# Minibinder replacements against a bacterial zinc-finger protein

An arginine sits in a loop beside an exposed strand on this target, a bacterial transcription factor zinc-finger domain-containing protein. The site runs from that loop, along the strand, to a hydrophobic patch near the C-terminus. All structures and binding effects here are computed, with none measured.

Target sequence: MYYKWRQSPQLIQRYRMNCTSCDEPMIVLEVNEVEVDYCLECGGIWLDSGELGILLGDESKVKHVLKEAIPAPKKTETYRKCPICLKKMEEIEIGKDKKIFIDRCRNSHGLWFDRGELRNFAEFMDHGEGSKVVKLLKEMFGE

Starting 65-residue binder: MEELIKELQRYFPNIEVYLNPEGKYMEIRFREESLKKPKGNSPEEREEIKQIIREILRELIRRAQ

Folding the sequences together gives this model.
């Protein structure tokens, strides 16, 4: 068993997470001591709060970018729910030329990335550590 | 179960696979060596990898019934 992540604040809720998009079971992928939840079926990714900055190696810049994010234009009523608290998440928009859309838990539990959006965010940030996770998903799953 | 895990490790040497029967989840840990692929991963191979993982998950979820 993974003793390390059983001791994080999120570990008391550590059990199988279902995809907030398609409800299929997710798997946990650990790369460079960062854990991501990945949906094999739809390609979506969940990152616990704070993990994105660690994954990309630039916590202050990631925090700034997320703070400056604006609400995405509302689509019709299909909202994703936080897999932790089960409440409706907010969709945020980042970037100008290539827009990136992320779902953020209103209770700060984490972030949801649709297929490809973590790659897009990593490219926007121009950071190497996120490239390893993106590269892994591409090599292993064709993402 | 062990056969499926060994099959997955043939595609990705040096990965570690952890199964949690109580939480019914699977974790795959990757080292930098695992990111180098001595075997090419064609679209067919990627689908086979997904099928192996699906079978492991299905068995893990089923066993606790």
């Amino acid at each position: 068993m993974y003793y390390k992540w059983r001791q994080s604040p999120q570990l008391i809720q550590r059990y199988r997470m279902n995809c907030t998009s398609c409800d299929e079971p997710m798997i946990v992928l650990e790369v460079n001591e960062v854990e991501v939840d990945y949906c094999l079926e739809c390609g979506g990714i969940w990152l616990d709060s704070g993990e994105l900055g660690i994954l990309l190696g630039d916590e202050s810049k990631v925090k700034h970018v997320l703070k400056e994010a604006i609400p995405a234009p509302k689509k019709t009523e299909t909202y994703r729910k936080c897999p932790i608290c089960l409440k409706k998440m907010e969709e945020i928009e980042i970037g100008k030329d290539k827009k990136i859309f992320i779902d953020r838990c209103r209770n700060s539990h984490g972030l949801w990335f649709d297929r490809g959006e973590l790659r897009n965010f990593a490219e926007f940030m121009d950071h190497g550590e996120g490239s390893k996770v993106v590269k892994l998903l591409k090599e292993m799953f064709g993402e | 179960m062990e056969e499926l895990i060994k099959e997955l490790q043939r595609y990705f040497p040096n990965i570690e696979v952890y199964l949690n029967p109580e939480g019914k989840y699977m974790e795959i840990r990757f080292r930098e060596e695992s990111l180098k692929k001595p075997k090419g991963n064609s679209p067919e191979e990627r689908e086979e990898i997904k099928q192996i993982i699906r079978e492991i998950l299905r068995e893990l979820i089923r066993r606790a019934q």

Every replacement is in the binder. Each step is made on, and compared with, the best design so far, called the reference.

## The target's R16 loop and F141 patch

Step 1 is K24E, at a loop lysine that only grazes target R16. In terms of predicted binding, it improves on the starting design. The binder settles differently, and E24 forms a salt bridge with R16. Putting an acid instead of a base beside the arginine probably explains the gain. K24E joins the reference.

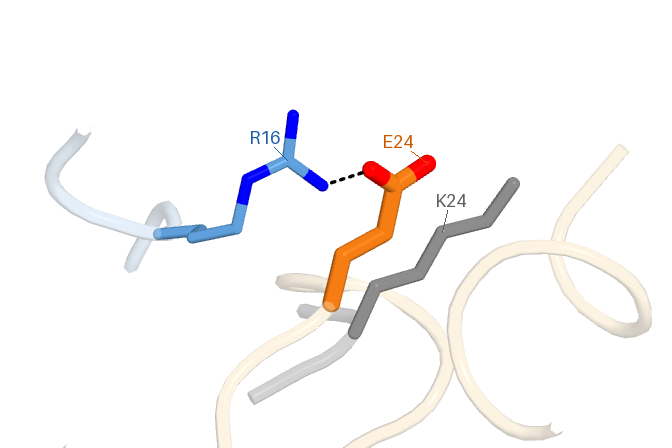
K24E beside target R16, with the old side chain gray, the new one orange and target residues blue. Here and below, any dashes link polar atoms that lie close in one sampled model; the discussion ignores those that don't recur across predictions.

Step 2 is K50V, in helix 3. The lysine lies against target L40 and F141, near R115, and hydrogen-bonds to the F141 backbone. Checked in silico, this looks like a major downgrade. Valine touches target M140 and F141, but the binder moves and E24 loses its salt bridge. A short, branched side chain may fit this spot poorly.

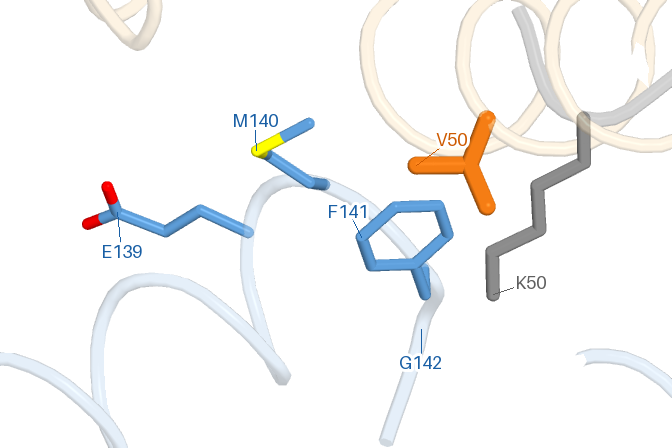
K50V near target E139, M140, F141 and G142, with the old binder laid onto the new pose.

Step 3 is Y25V. The tyrosine rests against target R14 and R16 and hydrogen-bonds to R14. Predicted binding comes out much weaker than for the reference. Valine finds no lasting partner, and the repositioned binder loses backbone bonds to target R16 and V28. In this background, the ring apparently steadies the loop.

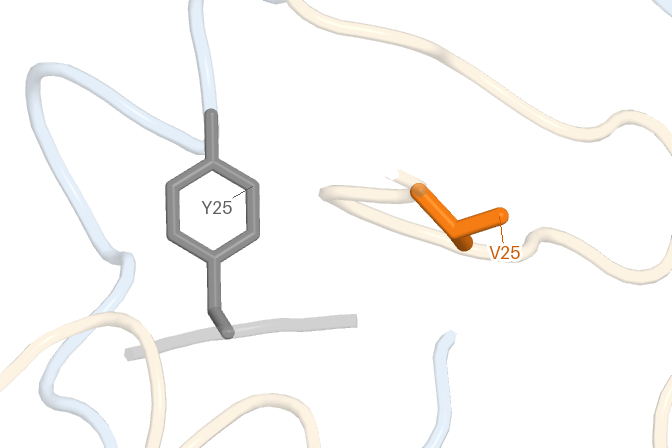
Y25V, with the old binder laid onto the new pose and no target residue near enough to draw.

## The target's exposed strand and its flanks

Step 4 is E27R, at a strand glutamate that touches target V28 and sits near the like charges of E30 and E35. The replacement is predicted to leave binding about where it was. Arginine makes salt bridges to both acids, but binder L35 and P38 lose contacts, perhaps offsetting the better charge match.

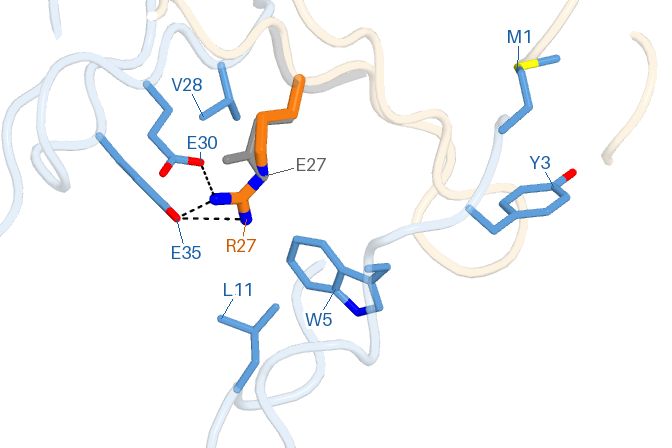
E27R with target V28, E30 and E35 among its neighbours.

Step 5 combines E24D, E27R and K50E. The old residues respectively pair with target R16, touch V28, and lie against L40 and F141. Modelled affinity stands below that of the reference. D24 keeps its salt bridge and R27 pairs with both acids, while E50 hardly reaches its neighbours. That lost packing is a plausible cause, though it is not isolated.

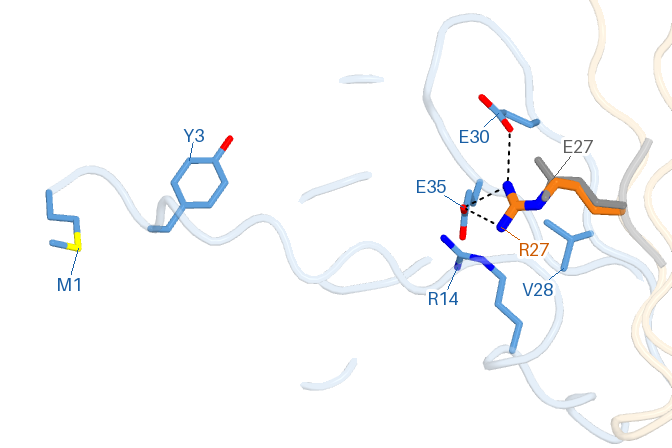
E27R near target V28, E30 and E35.

Step 6 is L35F, where a helix 2 leucine contacts target V31, K132 and L136. The computed change in binding is a large decrease. Phenylalanine meets the same residues, but the binder shifts and loses backbone bonds to target R16 and V28. The ring may be awkward to fit in this background.

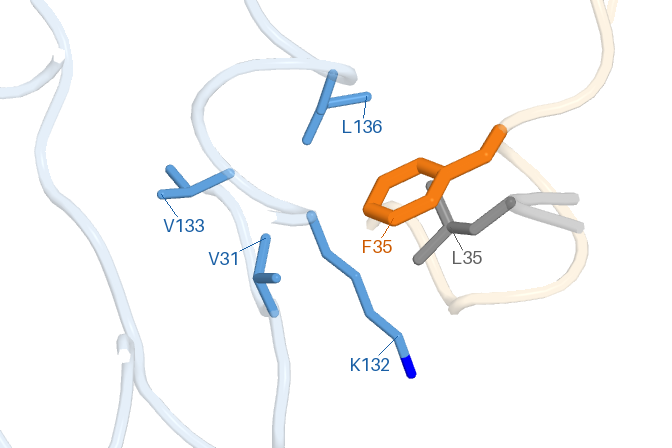
L35F among target V31, K132, V133 and L136.

Step 7 is K39H, at a loop lysine that brushes target E139. For predicted binding, this is a long way backward. Histidine brushes E139 too, yet the binder moves and loses its bonds to target R16. The local contacts do not explain so large an effect.

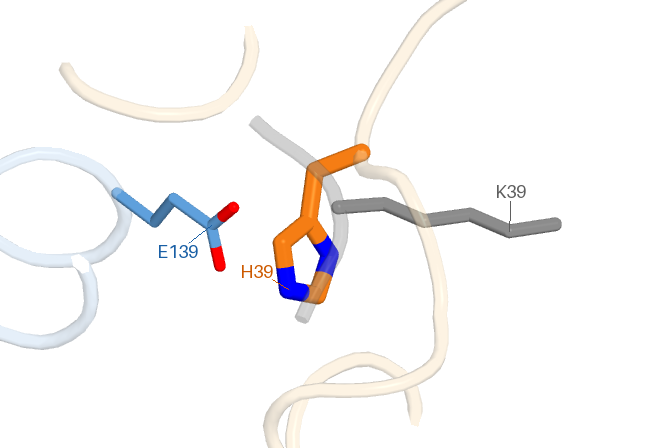
K39H beside target E139.

Step 8 combines G23R, Y25V and E27R. The glycine makes a backbone bond to target R16, the tyrosine contacts R14 and R16, and the glutamate sits near E30 and E35. In silico, the set looks like an upgrade, and all three enter the reference.

R23 keeps that backbone bond, lies along target R14 and Y15, and hydrogen-bonds to the Q13 backbone. V25 makes only light contacts, while R27 pairs with both acids. Since Y25V alone is predicted to hurt and E27R alone to be neutral, R23 may take over the tyrosine's role, although G23R is never tried alone.

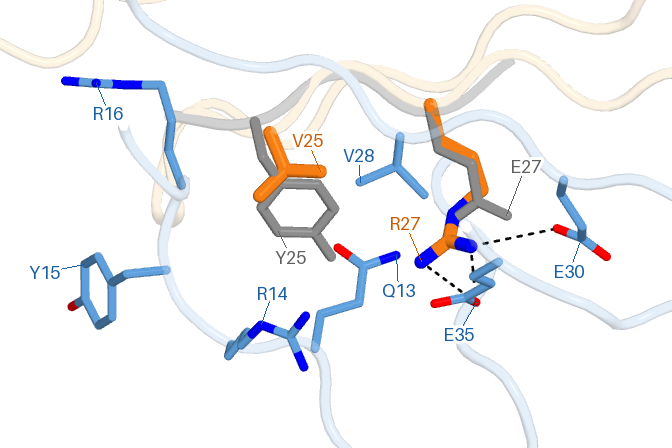
E27R and Y25V near target Q13, R14, Y15, R16, V28, E30 and E35.

Step 9 makes I28F, F30I and I56M. I28 and F30 pair with the target's strand and touch its L29, F30 also reaches V31, L136 and M140, and I56 has no regular partner. Computed binding comes out about equal to the reference. The backbone bonds survive, and F28 adds target I27 while I30 gives up L29 and V31, possibly an even trade. The reference stays.

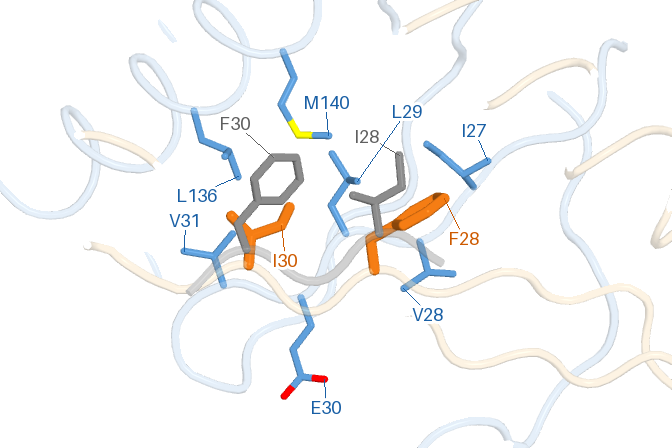
F30I and I28F along target I27 to V31, with L136 and M140.

## The target's N-terminal rim and hydrophobic face

Step 10 makes E2W, L19Y and I53F. E2 grazes target Y2, the L19 backbone bonds to W5, and I53 nestles against I27, L40 and F141. The set is predicted to worsen binding sharply. W2 has no stable contact, Y19 loses the backbone bond, and F53 adds target M140. Either a loosened rim or crowding at position 53 could be responsible.

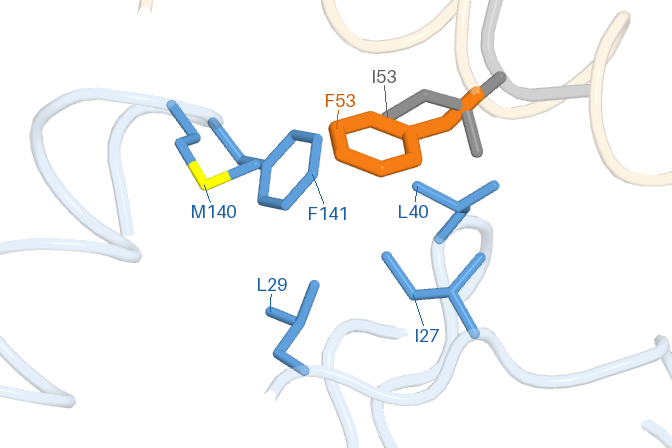
I53F among target I27, L29, L40, M140 and F141.

Step 11 is P38A, at a loop proline with no consistent target contact. Expected affinity falls far below that of the reference. Alanine skims target M140, and binder N41 loses its bond to the E139 backbone. Proline's rigidity probably helps shape this loop.

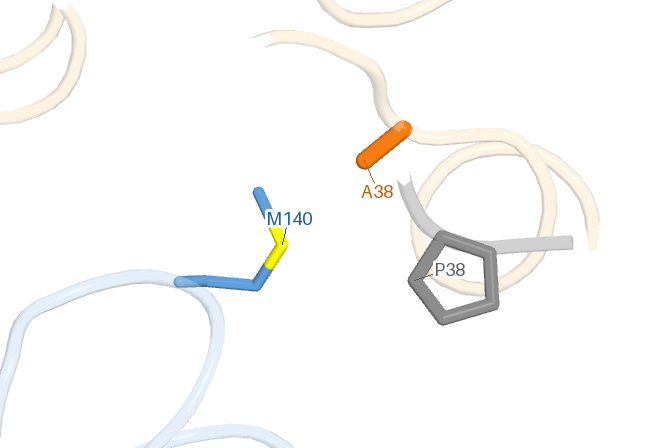
P38A near target M140, with the old binder laid onto the new pose.

Step 12 makes F12M, N20Q and R29F. F12 touches target M140, N20 contacts W5 and Q13, and R29 forms a salt bridge with E30. The computed change in binding is essentially nil. M12 and F29 still touch the same partners, while Q20 only skims W5. The lost salt bridge and Q13 hydrogen bond seem dispensable in this combination.

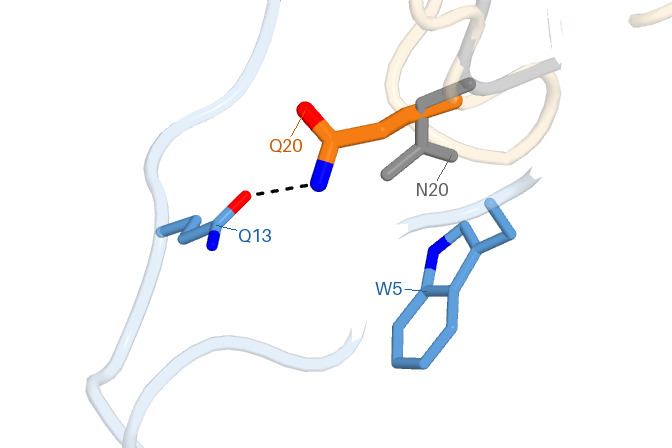
N20Q beside target W5 and Q13.

Step 13 makes V17S, Y18M and I61Y. V17 grazes target Y3, Y18 lies against K4, and I61 touches R16 and P25. In predicted binding, this is a large setback. S17 and M18 leave their partners and binder N20 loses W5, while Y61 keeps its contacts. A disturbed first binder strand is one possibility, but the three effects cannot be separated.

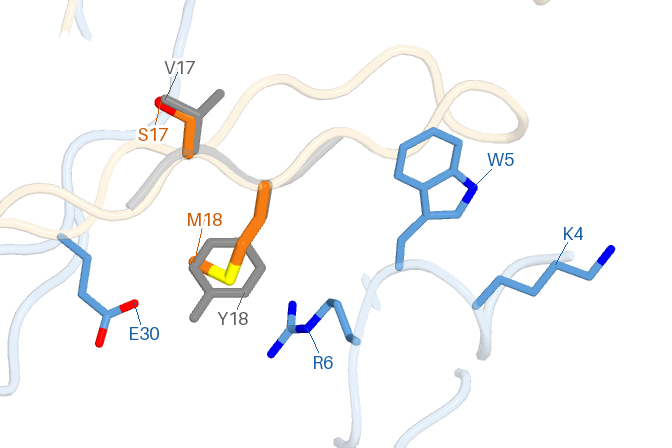
Y18M and V17S near target K4, W5, R6 and E30.

Step 14 makes N20Q, E24S and L57E. The old residues respectively contact target W5 and Q13, pair with R16, and touch P25. Checked computationally, this looks like a severe downgrade. Q20 makes only faint contacts, S24 cannot form the salt bridge, and E57 puts a charge against target P25. With N20Q tolerated in step 12, the other two are likelier causes.

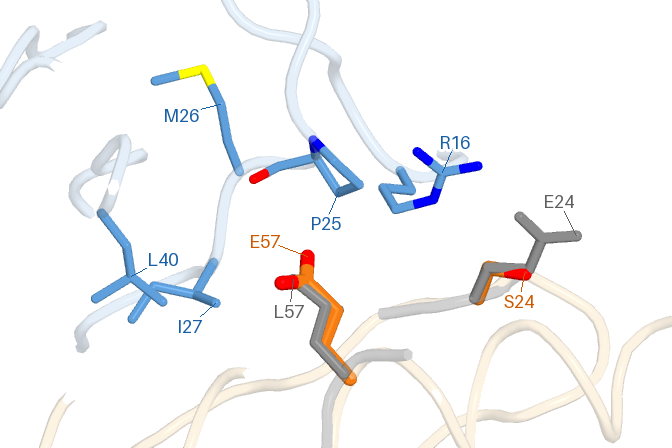
L57E and E24S near target R16, P25, M26, I27 and L40.

Step 15 makes F12I, N41H and K50M. F12 touches target M140, N41 bonds to the E139 backbone, and K50 lies against L40 and F141. Modelled binding comes out much the same as for the reference. H41 loses the bond, but I12 and M50 keep their packing. Position 50 may need a long, largely nonpolar chain more than a positive charge.

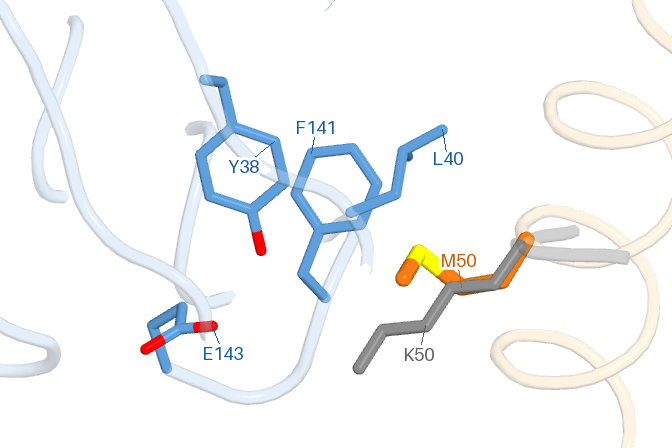
K50M among target Y38, L40, F141 and E143.

Step 16 makes Y18E, N20D and I28V. Y18 touches target K4, N20 meets W5 and Q13, and I28 touches L29 while pairing with the strand. The set is predicted to leave binding roughly unchanged. Those side-chain contacts disappear, but binder V28 keeps its backbone bonds, suggesting that the pairing matters more.

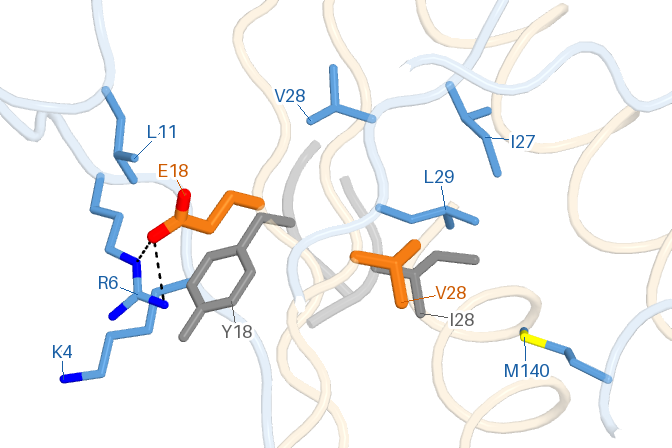
I28V and Y18E near target K4, R6, I27, V28 and L29.

## The binder's helices and pairing strand

Step 17 is E7R, at a helix 1 glutamate without a regular target partner. Predicted affinity stands level with the reference. Arginine finds no partner either, which likely explains why reversing the charge matters so little.

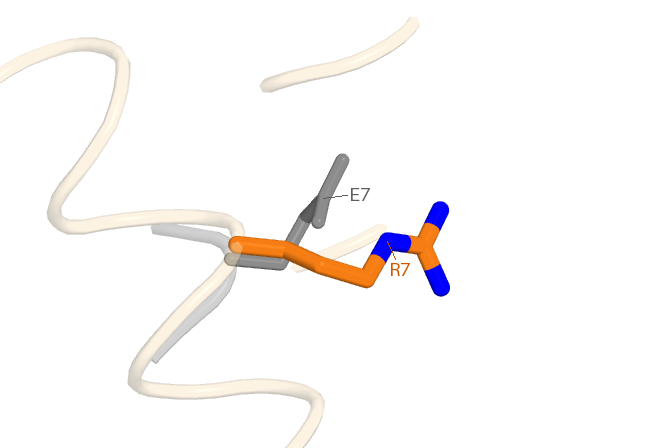
E7R, with no target residue near enough to draw.

Step 18 makes K6R, L35Y and R46V. K6 has no lasting contact, L35 meets target K132, K135 and L136, and R46 lies against F141 and G142. The computed change in binding is negligible. R6 stays free, V46 keeps its partners, and Y35 touches target V31, K132 and L136. A ring can therefore fit at position 35 in this setting, though the contacts do not explain the contrast with L35F.

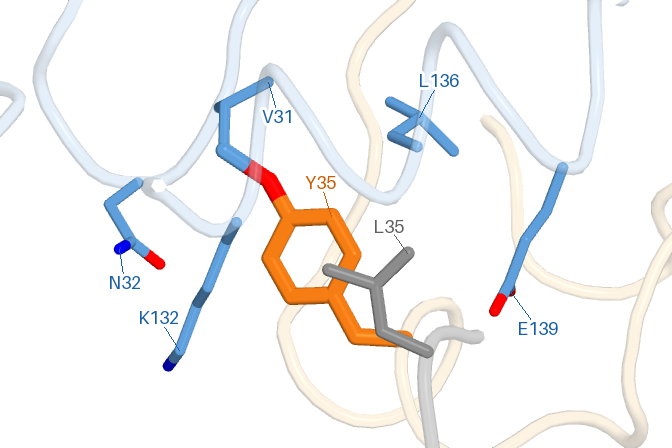
L35Y among target V31, N32, K132, L136 and E139.

Step 19 is I28F alone. The isoleucine touches target L29 and makes backbone bonds to V28 and E30. In terms of predicted binding, this is a loss. Phenylalanine keeps all that and adds target I27, so the contacts offer no explanation. The smaller F30I neighbour in step 9 may have made room for the ring.

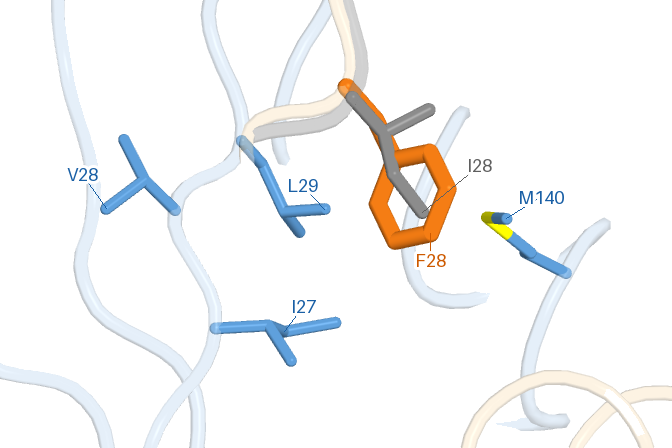
I28F beside target I27, V28, L29 and M140.

## What the target wants from a binder

The best design comes from step 8 and carries G23R, K24E, Y25V and E27R. It is predicted to bind far better than the start, with a confidently modelled interface.

Final sequence: MEELIKELQRYFPNIEVYLNPEREVMRIRFREESLKKPKGNSPEEREEIKQIIREILRELIRRAQ

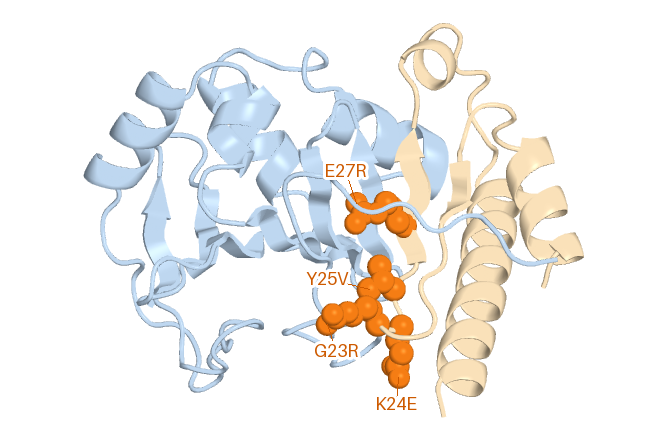
The final complex, with the target pale blue, the binder pale orange and side chains that differ from the start as orange spheres.

The predictions favor backbone pairing of binder positions 26, 28 and 30 with target V28 and E30, plus an acid at position 24 facing target R16. They favor arginines at binder positions 23 and 27 together with V25, reaching the target's Q13 to R16 loop and its E30 and E35.

Binder positions 12, 30, 35, 53 and 57 cover the hydrophobic face, where the predictions support retaining mostly nonpolar side chains. They also favor lysine or methionine at position 50 and proline at 38. Binder position 7 and the side chains at 18 and 20 look more forgiving.

On their own, Y25V, I28F, L35F, P38A, K39H and K50V are all predicted to weaken binding and are best avoided. Several of those positions tolerate change in combination, so judge each replacement alongside its neighbours.